Researcher: The target is a bacterial DUF503 domain-containing protein: MTIGLLEVKIKIDNSHSLKEKRMILRSLKERLRNKFNIAISEVGEQDKWQISQLCLVSVNTDKRFLNSLLCKIMEFIQNFPQIEVIDYHTEFI

The starting nanobody, numbered sequentially along its chain, is: QVQLQESGGGLVQPGGSLRLSCAASGSISSFLTVGWYRQPPGKQREWVATILSNGATDYADSVKGRFAISRDNAKNTVYLQMNDLKPEDTAVYYCNALERGRKSWGQGTQVTVSS

The predicted pose of the binder on its target:
């Protein structure tokens, strides 16, 4: 059993308030949850209008599956409207 | 912003092989992701393969088992090895790199697979 952890720092372009940021993040999180078998939460930068830190986790017995999932998640996030990926970190537990 | 240049495209018969190169103007060790995309004639650009900074790779179902993405940090180049090419692989192939908050695209290289 392996836990795949992905921490992603993102910029939300043209967000001028926490309300606007939360609307965009809700859309991103809902789309990610619908497309991938993951748990996701905002874990940092909650008080910033244009920055967010997200944490995503998934469990599998096959590390190759988790690597494929990470690639797909990163492709999805970096192509999501108004979202720029600043950095990410991955870990297997 | 790094500059990317694709090369290695050309005309090949079905079942043939090509290796595409994506040369970077700077070090690729800082790239968060590198991807290959393709745009077939008259179609939308579609994802082909991705390599992450930790070495993880993934492929579109249509190319899985036939294509392999790799990188050579010493040459600042990312490769796409394409084997068992089919007419439906005909497209302009683009590489894309993500650095901190910035995506860079190459100009593309034409791959044509015809009998």
């Amino acid at each position: 059993m392996t836990i795949g952890l992905l921490e992603v720092k993102i910029k939300i372009d043209n967000s001028h308030s926490l309300k606007e940021k939360r609307m965009i993040l809700r859309s991103l999180k809902e789309r990610l949850r619908n497309k991938f078998n993951i748990a996701i939460s905002e874990v940092g930068e909650q008080d910033k209008w244009q920055i967010s830190q997200l944490c995503l986790v998934s469990v599998n017995t096959d590390k190759r599956f988790l690597n494929s999932l990470l690639c797909k998640i990163m492709e999805f996030i970096q192509n999501f409207p108004q979202i720029e990926v600043i950095d990410y970190h991955t870990e297997f537990i | 912003q790094v500059q990317l240049q694709e090369s290695g495209g050309g005309l090949v018969q079905p079942g043939g092989s090509l290796r595409l190169s994506c040369a970077a103007s700077g070090s690729i060790s800082s790239f968060l992701t590198v991807g290959w995309y393709r745009q077939p004639p008259g179609k939308q650009r579609e994802w082909v393969a991705t390599i992450l900074s930790n070495g993880a790779t993934d492929y579109a179902d249509s190319v899985k088992g036939r294509f392999a993405i790799s990188r050579d940090n010493a040459k600042n180049t990312v490769y796409l090895q394409m084997n068992d090419l089919k007419p439906e692989d005909t497209a302009v192939y683009y590489c894309n790199a993500l650095e901190r908050g910035r995506k860079s695209w190459g100009q593309g290289t034409q791959v044509t697979v015809s009998s």

Modeller: Every structure and binding outcome here comes from prediction, not measurement.

Researcher: What do the binder swaps D58L and R100E do?

Modeller: The mutant ranks far lower than the start. Originally, binder Asp58 forms a salt bridge with target Lys72, and binder Arg100 another with target Asp87. With one charge removed and the other reversed, no reliable pose emerges. Lost charge pairing is a likely cause, though the swaps' effects cannot be separated.

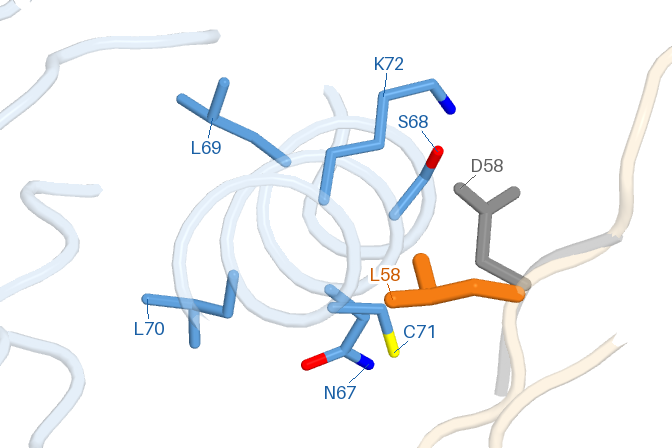
D58L beside target Ser68, Cys71 and Lys72, with the old side chain gray, the new one orange and target residues blue. In every panel, a dashed line is a polar contact in that particular model; the text goes by what most predictions agree on, which may be fewer bonds.

Researcher: And L52M with S53N?

Modeller: Predicted binding is about the same, so the start remains the running best. Binder Met52 keeps leucine's packing against target Leu70, Cys71 and Met74, while binder Asn53 keeps serine's hydrogen bonds to target Tyr88. Both add packing on that tyrosine, without evident benefit.

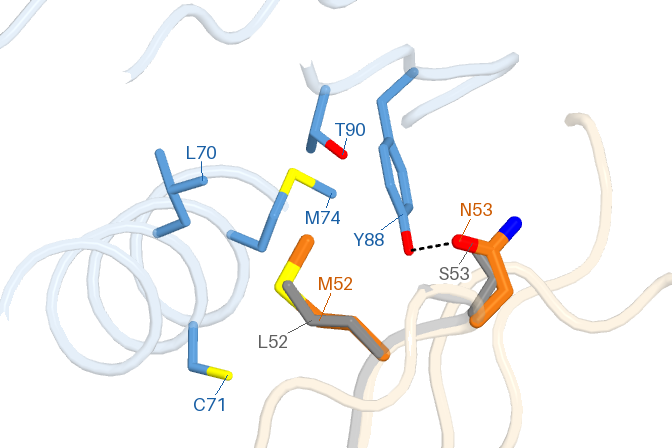
L52M and S53N with target Leu70, Cys71, Met74 and Tyr88.

Researcher: What about G101R, in CDR3?

Modeller: It ranks lower. Binder Gly101 hydrogen-bonds backbone to backbone with Val85 on a target strand, whereas the arginine mutant cannot be placed with confidence. A long side chain may hinder that close approach.

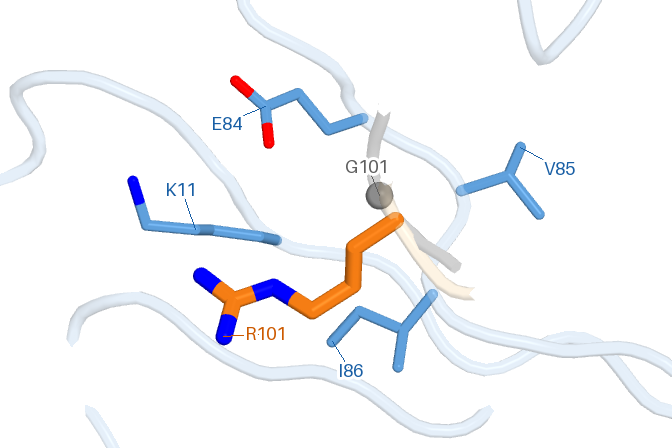
G101R near target Glu84, Val85 and Ile86.

Researcher: How do T50K and S53G fare in CDR2?

Modeller: The modelled interface deteriorates sharply. Binder Thr50 and Ser53 normally hydrogen-bond to target Glu75 and Tyr88, respectively, and the mutant has no dependable pose. Lysine may be too long despite the nearby acid, or losing the serine hydroxyl may matter.

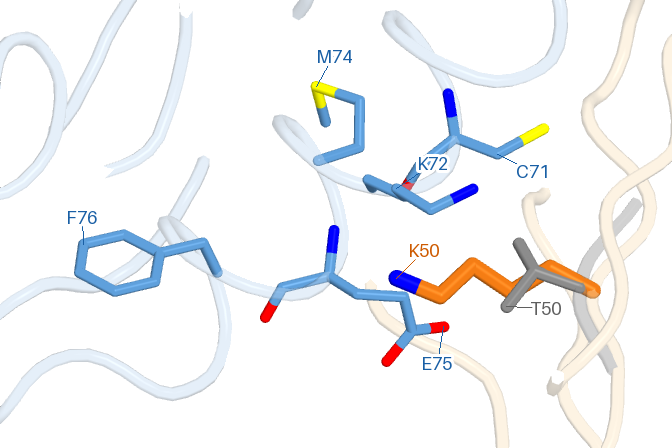
T50K near target Lys72, Met74 and Glu75.

Researcher: What comes of T57D with N96K?

Modeller: Predicted binding is stronger, and this becomes the running best. In the binder's CDR3, Asn96 only grazes target Gln78, but the longer lysine hydrogen-bonds to both Gln78 and Asn79 on the target helix. Binder position 57 stays marginal, and binder Lys103 gives up its bond to target Asn79. The new bonds plausibly help, but neither swap is isolated.

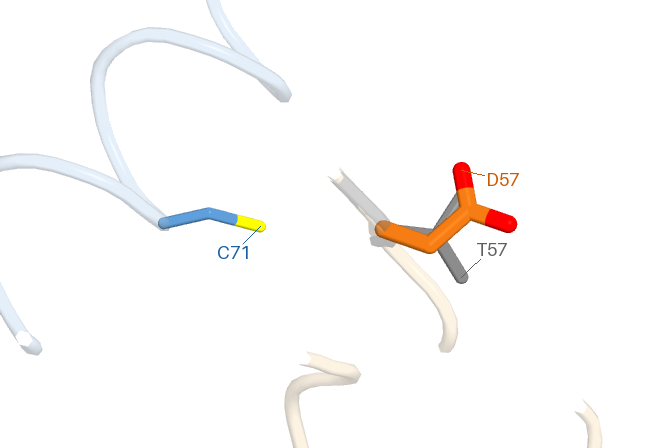
T57D beside target Cys71.

Researcher: From there, what about L32Q and A56S?

Modeller: That mutant ranks far lower, with no trustworthy pose. In the running best, binder Leu32 rests against target Tyr88 and bonds to it through the backbone, while binder Ala56 sits against target Asn67. Making these side chains polar may spoil either contact.

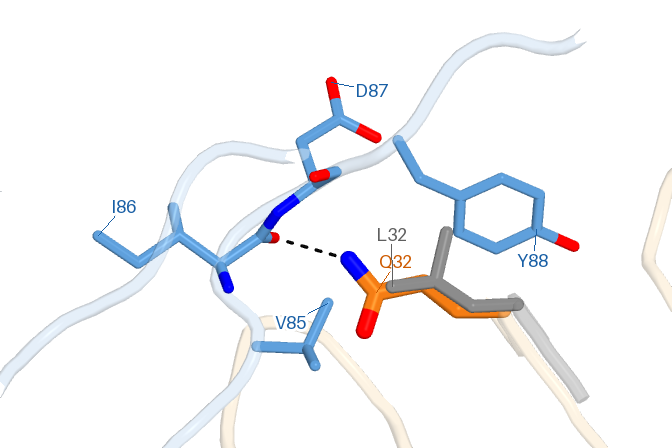
L32Q near target Asp87 and Tyr88.

Researcher: And D57T together with R100E?

Modeller: Predicted binding is weaker. Binder position 57 makes little contact either way. Binder Glu100 loses arginine's salt bridge to target Asp87 and merely brushes target Ile86. Placing one acid near another seems the likelier cause.

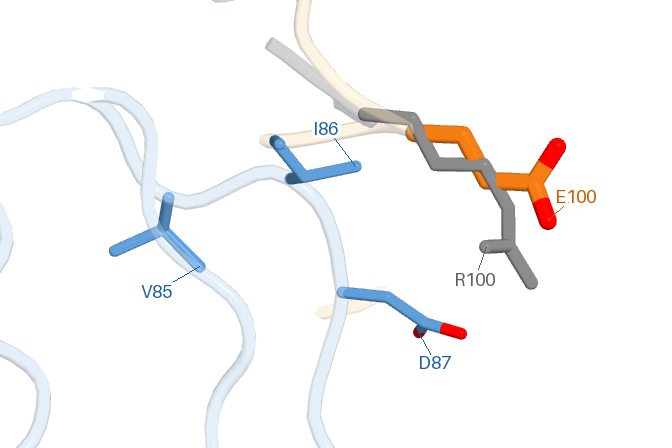
R100E with target Val85, Ile86 and Asp87.

Researcher: What if R100S is paired with S53T?

Modeller: The ranking is essentially unchanged, and the running best stays. Binder Thr53 preserves the hydrogen bonds to target Tyr88. Binder Ser100 loses the salt bridge but bonds to the backbone of target Ile86, suggesting that a positive charge is dispensable here.

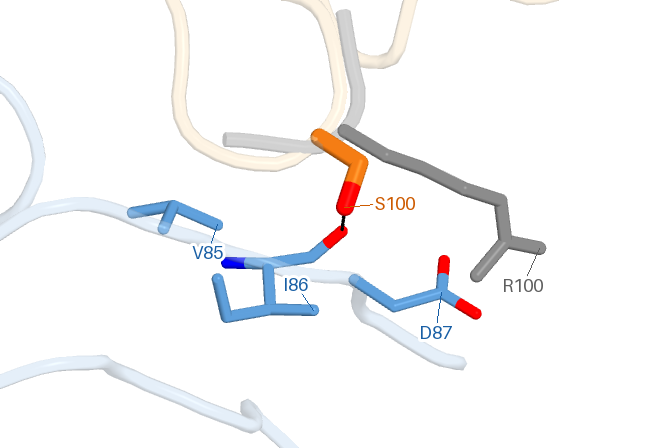
R100S with target Val85, Ile86 and Asp87.

Researcher: How about A56Y and G101E?

Modeller: The modelled interface deteriorates. Binder Tyr56 reaches beyond target Asn67 to Leu70 and Phe92, and binder Glu101 retains the backbone bond to target Val85. However, binder Thr33 leaves target Met74, and binder Lys96 loses its bond to target Gln78. The added bulk may unsettle the wider fit.

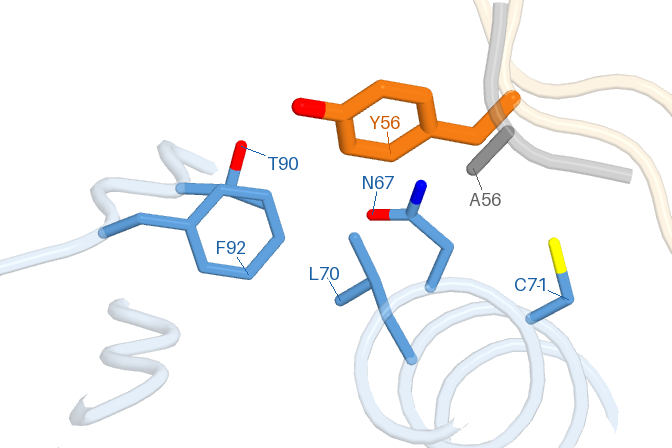
A56Y among target Asn67, Leu70 and Phe92.

Researcher: What does F31G do in CDR1?

Modeller: Predicted binding is far weaker, and the pose becomes uncertain. Binder Phe31 has no consistent target contact, so contacts do not explain this. Glycine might loosen the loop.

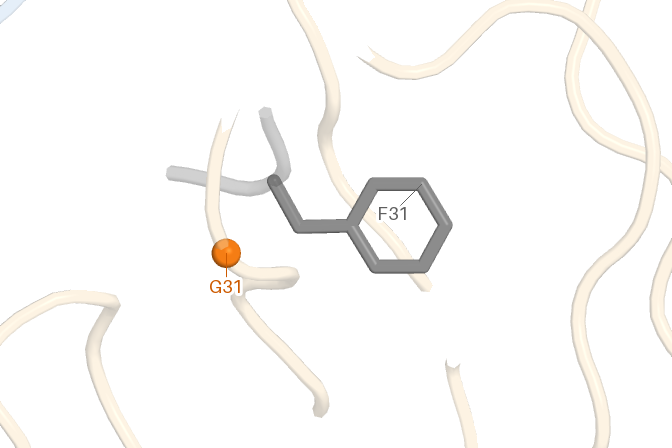
F31G, with no target residue close enough to draw.

Researcher: And L52W?

Modeller: It ranks far lower. Binder Leu52 nestles against Leu70, Cys71 and Met74 on the target helix, while tryptophan yields no convincing pose. Since flexible methionine is tolerated, this hydrophobic patch probably lacks room for a large, rigid ring system.

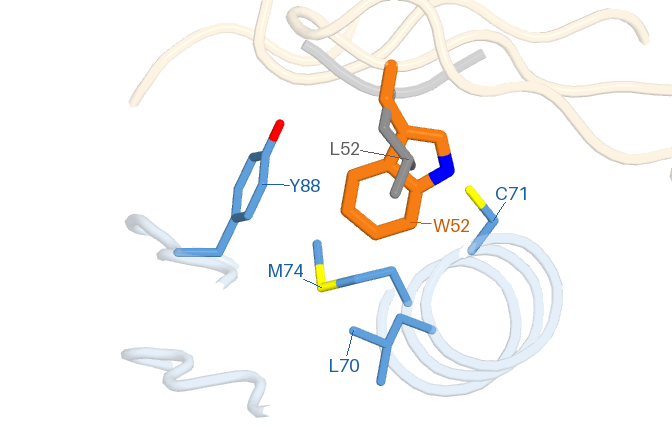
L52W with target Leu70, Cys71, Met74 and Tyr88.

Researcher: What happens with L32Y and D57A?

Modeller: The modelled interface deteriorates greatly, leaving no reliable pose. Binder Asp57 scarcely meets the target, whereas binder Leu32 lies against target Tyr88. Both mutants replacing this leucine fare badly, hinting that its shape suits this pose, but each carries a second swap.

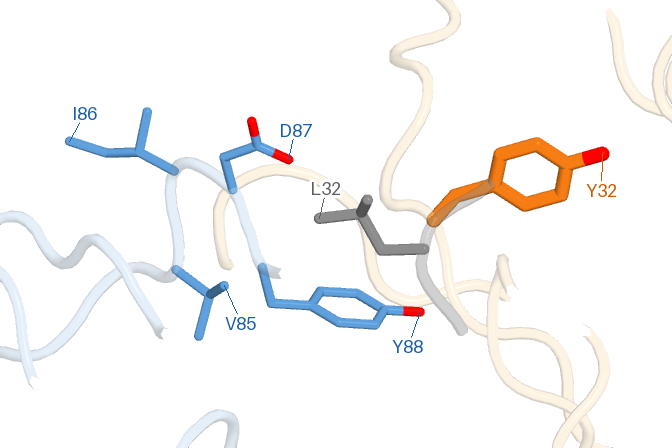
L32Y near target Asp87 and Tyr88.

Researcher: What about S30K?

Modeller: Predicted binding hardly changes, and the swap is not kept. Neither serine nor lysine at this CDR1 position steadily touches the target, which probably explains the indifference.

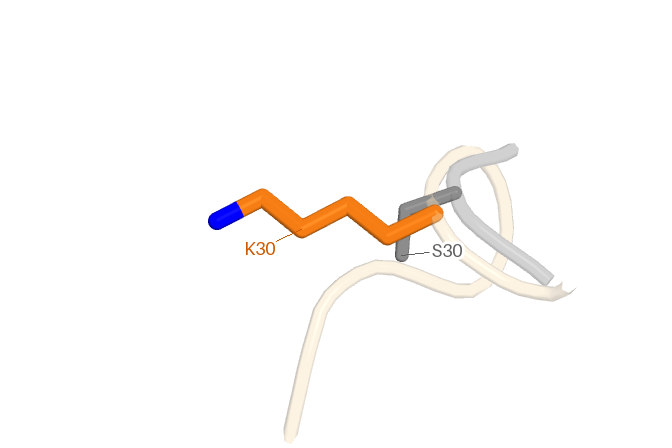
S30K, with no target residue close enough to draw.

Researcher: And R100K?

Modeller: It ranks about level, leaving the running best in place. Lysine reproduces arginine's packing against target Ile86 and Asp87 and its salt bridge to the latter, so either long, positive side chain seems to serve.

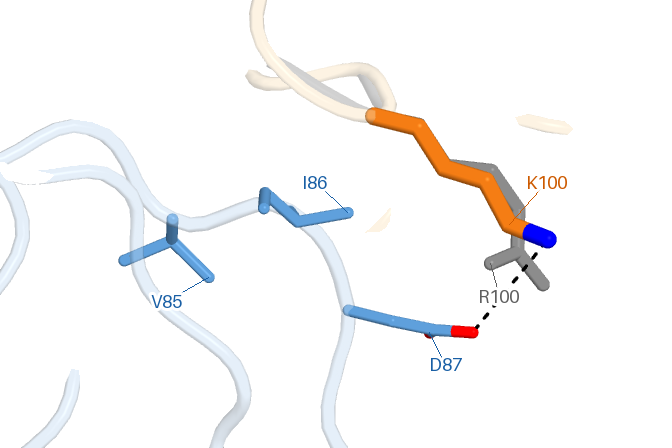
R100K with target Val85, Ile86 and Asp87.

Researcher: How does S53K fare?

Modeller: The modelled interface improves, making this the running best. Binder Lys53 still hydrogen-bonds with target Tyr88, now also lies against it, and adds a salt bridge to target Asp87. Mutants carrying neutral asparagine or threonine here show no gain, so reach combined with positive charge is the likely advantage.

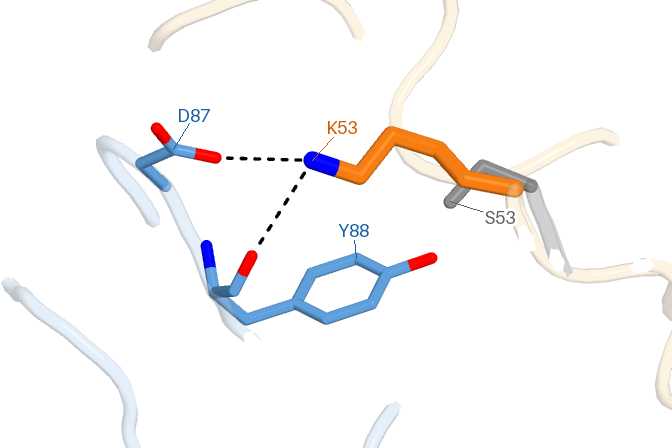
S53K beside target Asp87 and Tyr88.

Researcher: On that background, what do N54A and K96N do?

Modeller: Predicted binding is much weaker. Binder Ala54 cannot make asparagine's hydrogen bond to target Thr90, and binder Asn96 loses lysine's bonds to target Gln78 and Asn79. Binder Lys53 also loses some contact with target Tyr88. Bonds to strand and helix disappear together, so either swap could be responsible.

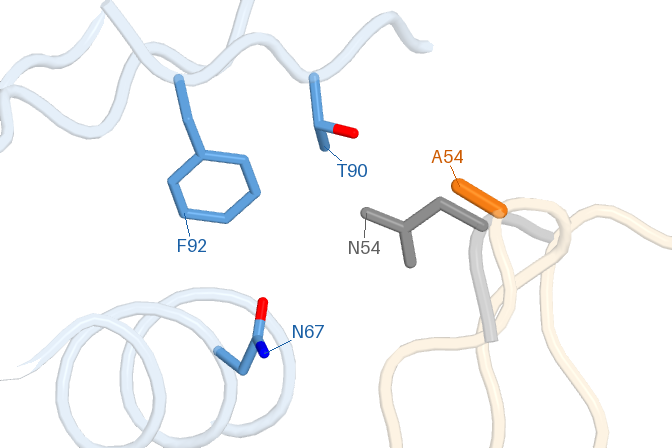
N54A near target Asn67, Thr90 and Phe92.

Researcher: What does F31G do with binder Lys53 present?

Modeller: The mutant ranks lower. Binder position 31 has no steady contact before or after, but its neighbour Leu32 loses its hold on target Asp87 and Tyr88, while binder Thr33 takes up contact with that tyrosine. This suggests an indirect effect through loop shape.

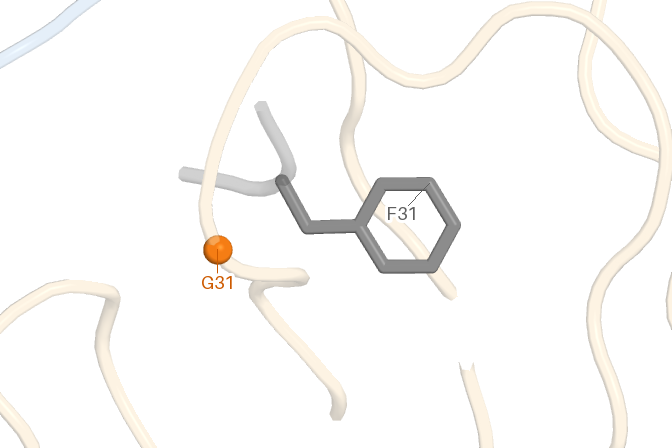
F31G in the binder, with no target residue near enough to show.

Researcher: And F31G combined with N54Q?

Modeller: This ranks higher and becomes the running best. Binder Gln54, one carbon longer than asparagine, keeps the hydrogen bond to target Thr90, adds one to its backbone, and both bonds to and leans on target His89. The pose shifts: binder Leu32 lets go of target Tyr88, binder Thr33 and Leu52 engage it, and binder Ala56 meets target Phe92. Because F31G alone ranks lower on the same background, N54Q appears to supply the gain. Whether it needs the glycine is unknown.

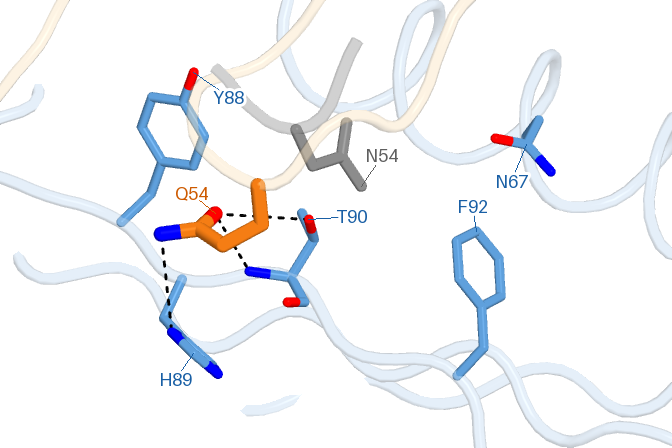
N54Q with target Tyr88, His89, Thr90 and Phe92.

Researcher: Which design is best overall?

Modeller: The one carrying F31G, S53K, N54Q, T57D and N96K, which ranks far higher than the start and has a confidently predicted interface: QVQLQESGGGLVQPGGSLRLSCAASGSISSGLTVGWYRQPPGKQREWVATILKQGADDYADSVKGRFAISRDNAKNTVYLQMNDLKPEDTAVYYCKALERGRKSWGQGTQVTVSS

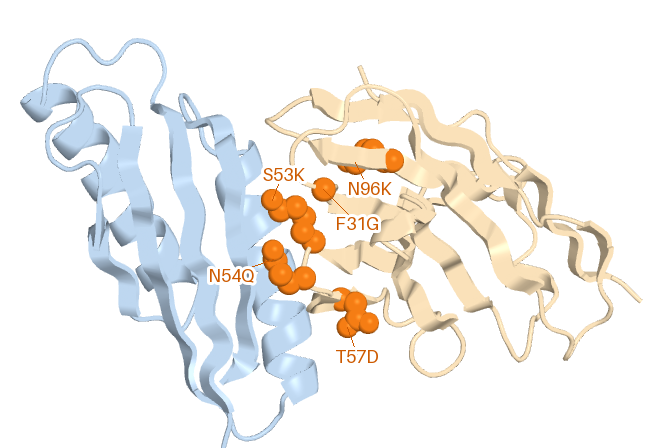
The final complex, with the target pale blue, the binder pale orange and side chains that differ from the start as orange spheres.

Researcher: What does this target want from a binder?

Modeller: The predictions favor a CDR2 that spans the target's helix and strand. At binder position 52, they favor a medium-sized hydrophobic side chain against target Leu70, Cys71, Met74 and Tyr88. Beside it, binder Lys53 reaches target Asp87, binder Gln54 bonds to target His89 and Thr90, and the small binder Ala56 fits against target Asn67 and Phe92. In the final pose, binder Asp57 and Asp58 pair with target Arg64 and Lys72, respectively. Outside that loop, binder Thr33 bonds to target Tyr88 and binder Leu98 rests on target Gln78. Binder Lys96 is retained, though its earlier bonds are not among the final contacts.

The predictions disfavor tryptophan at binder position 52, arginine at 101 and glycine at 31 on its own. With less certainty, because the swaps come in pairs, they also argue against an acid at binder position 100, lysine at 50, alanine at 54, and replacing the binder's Leu32 or Asp58.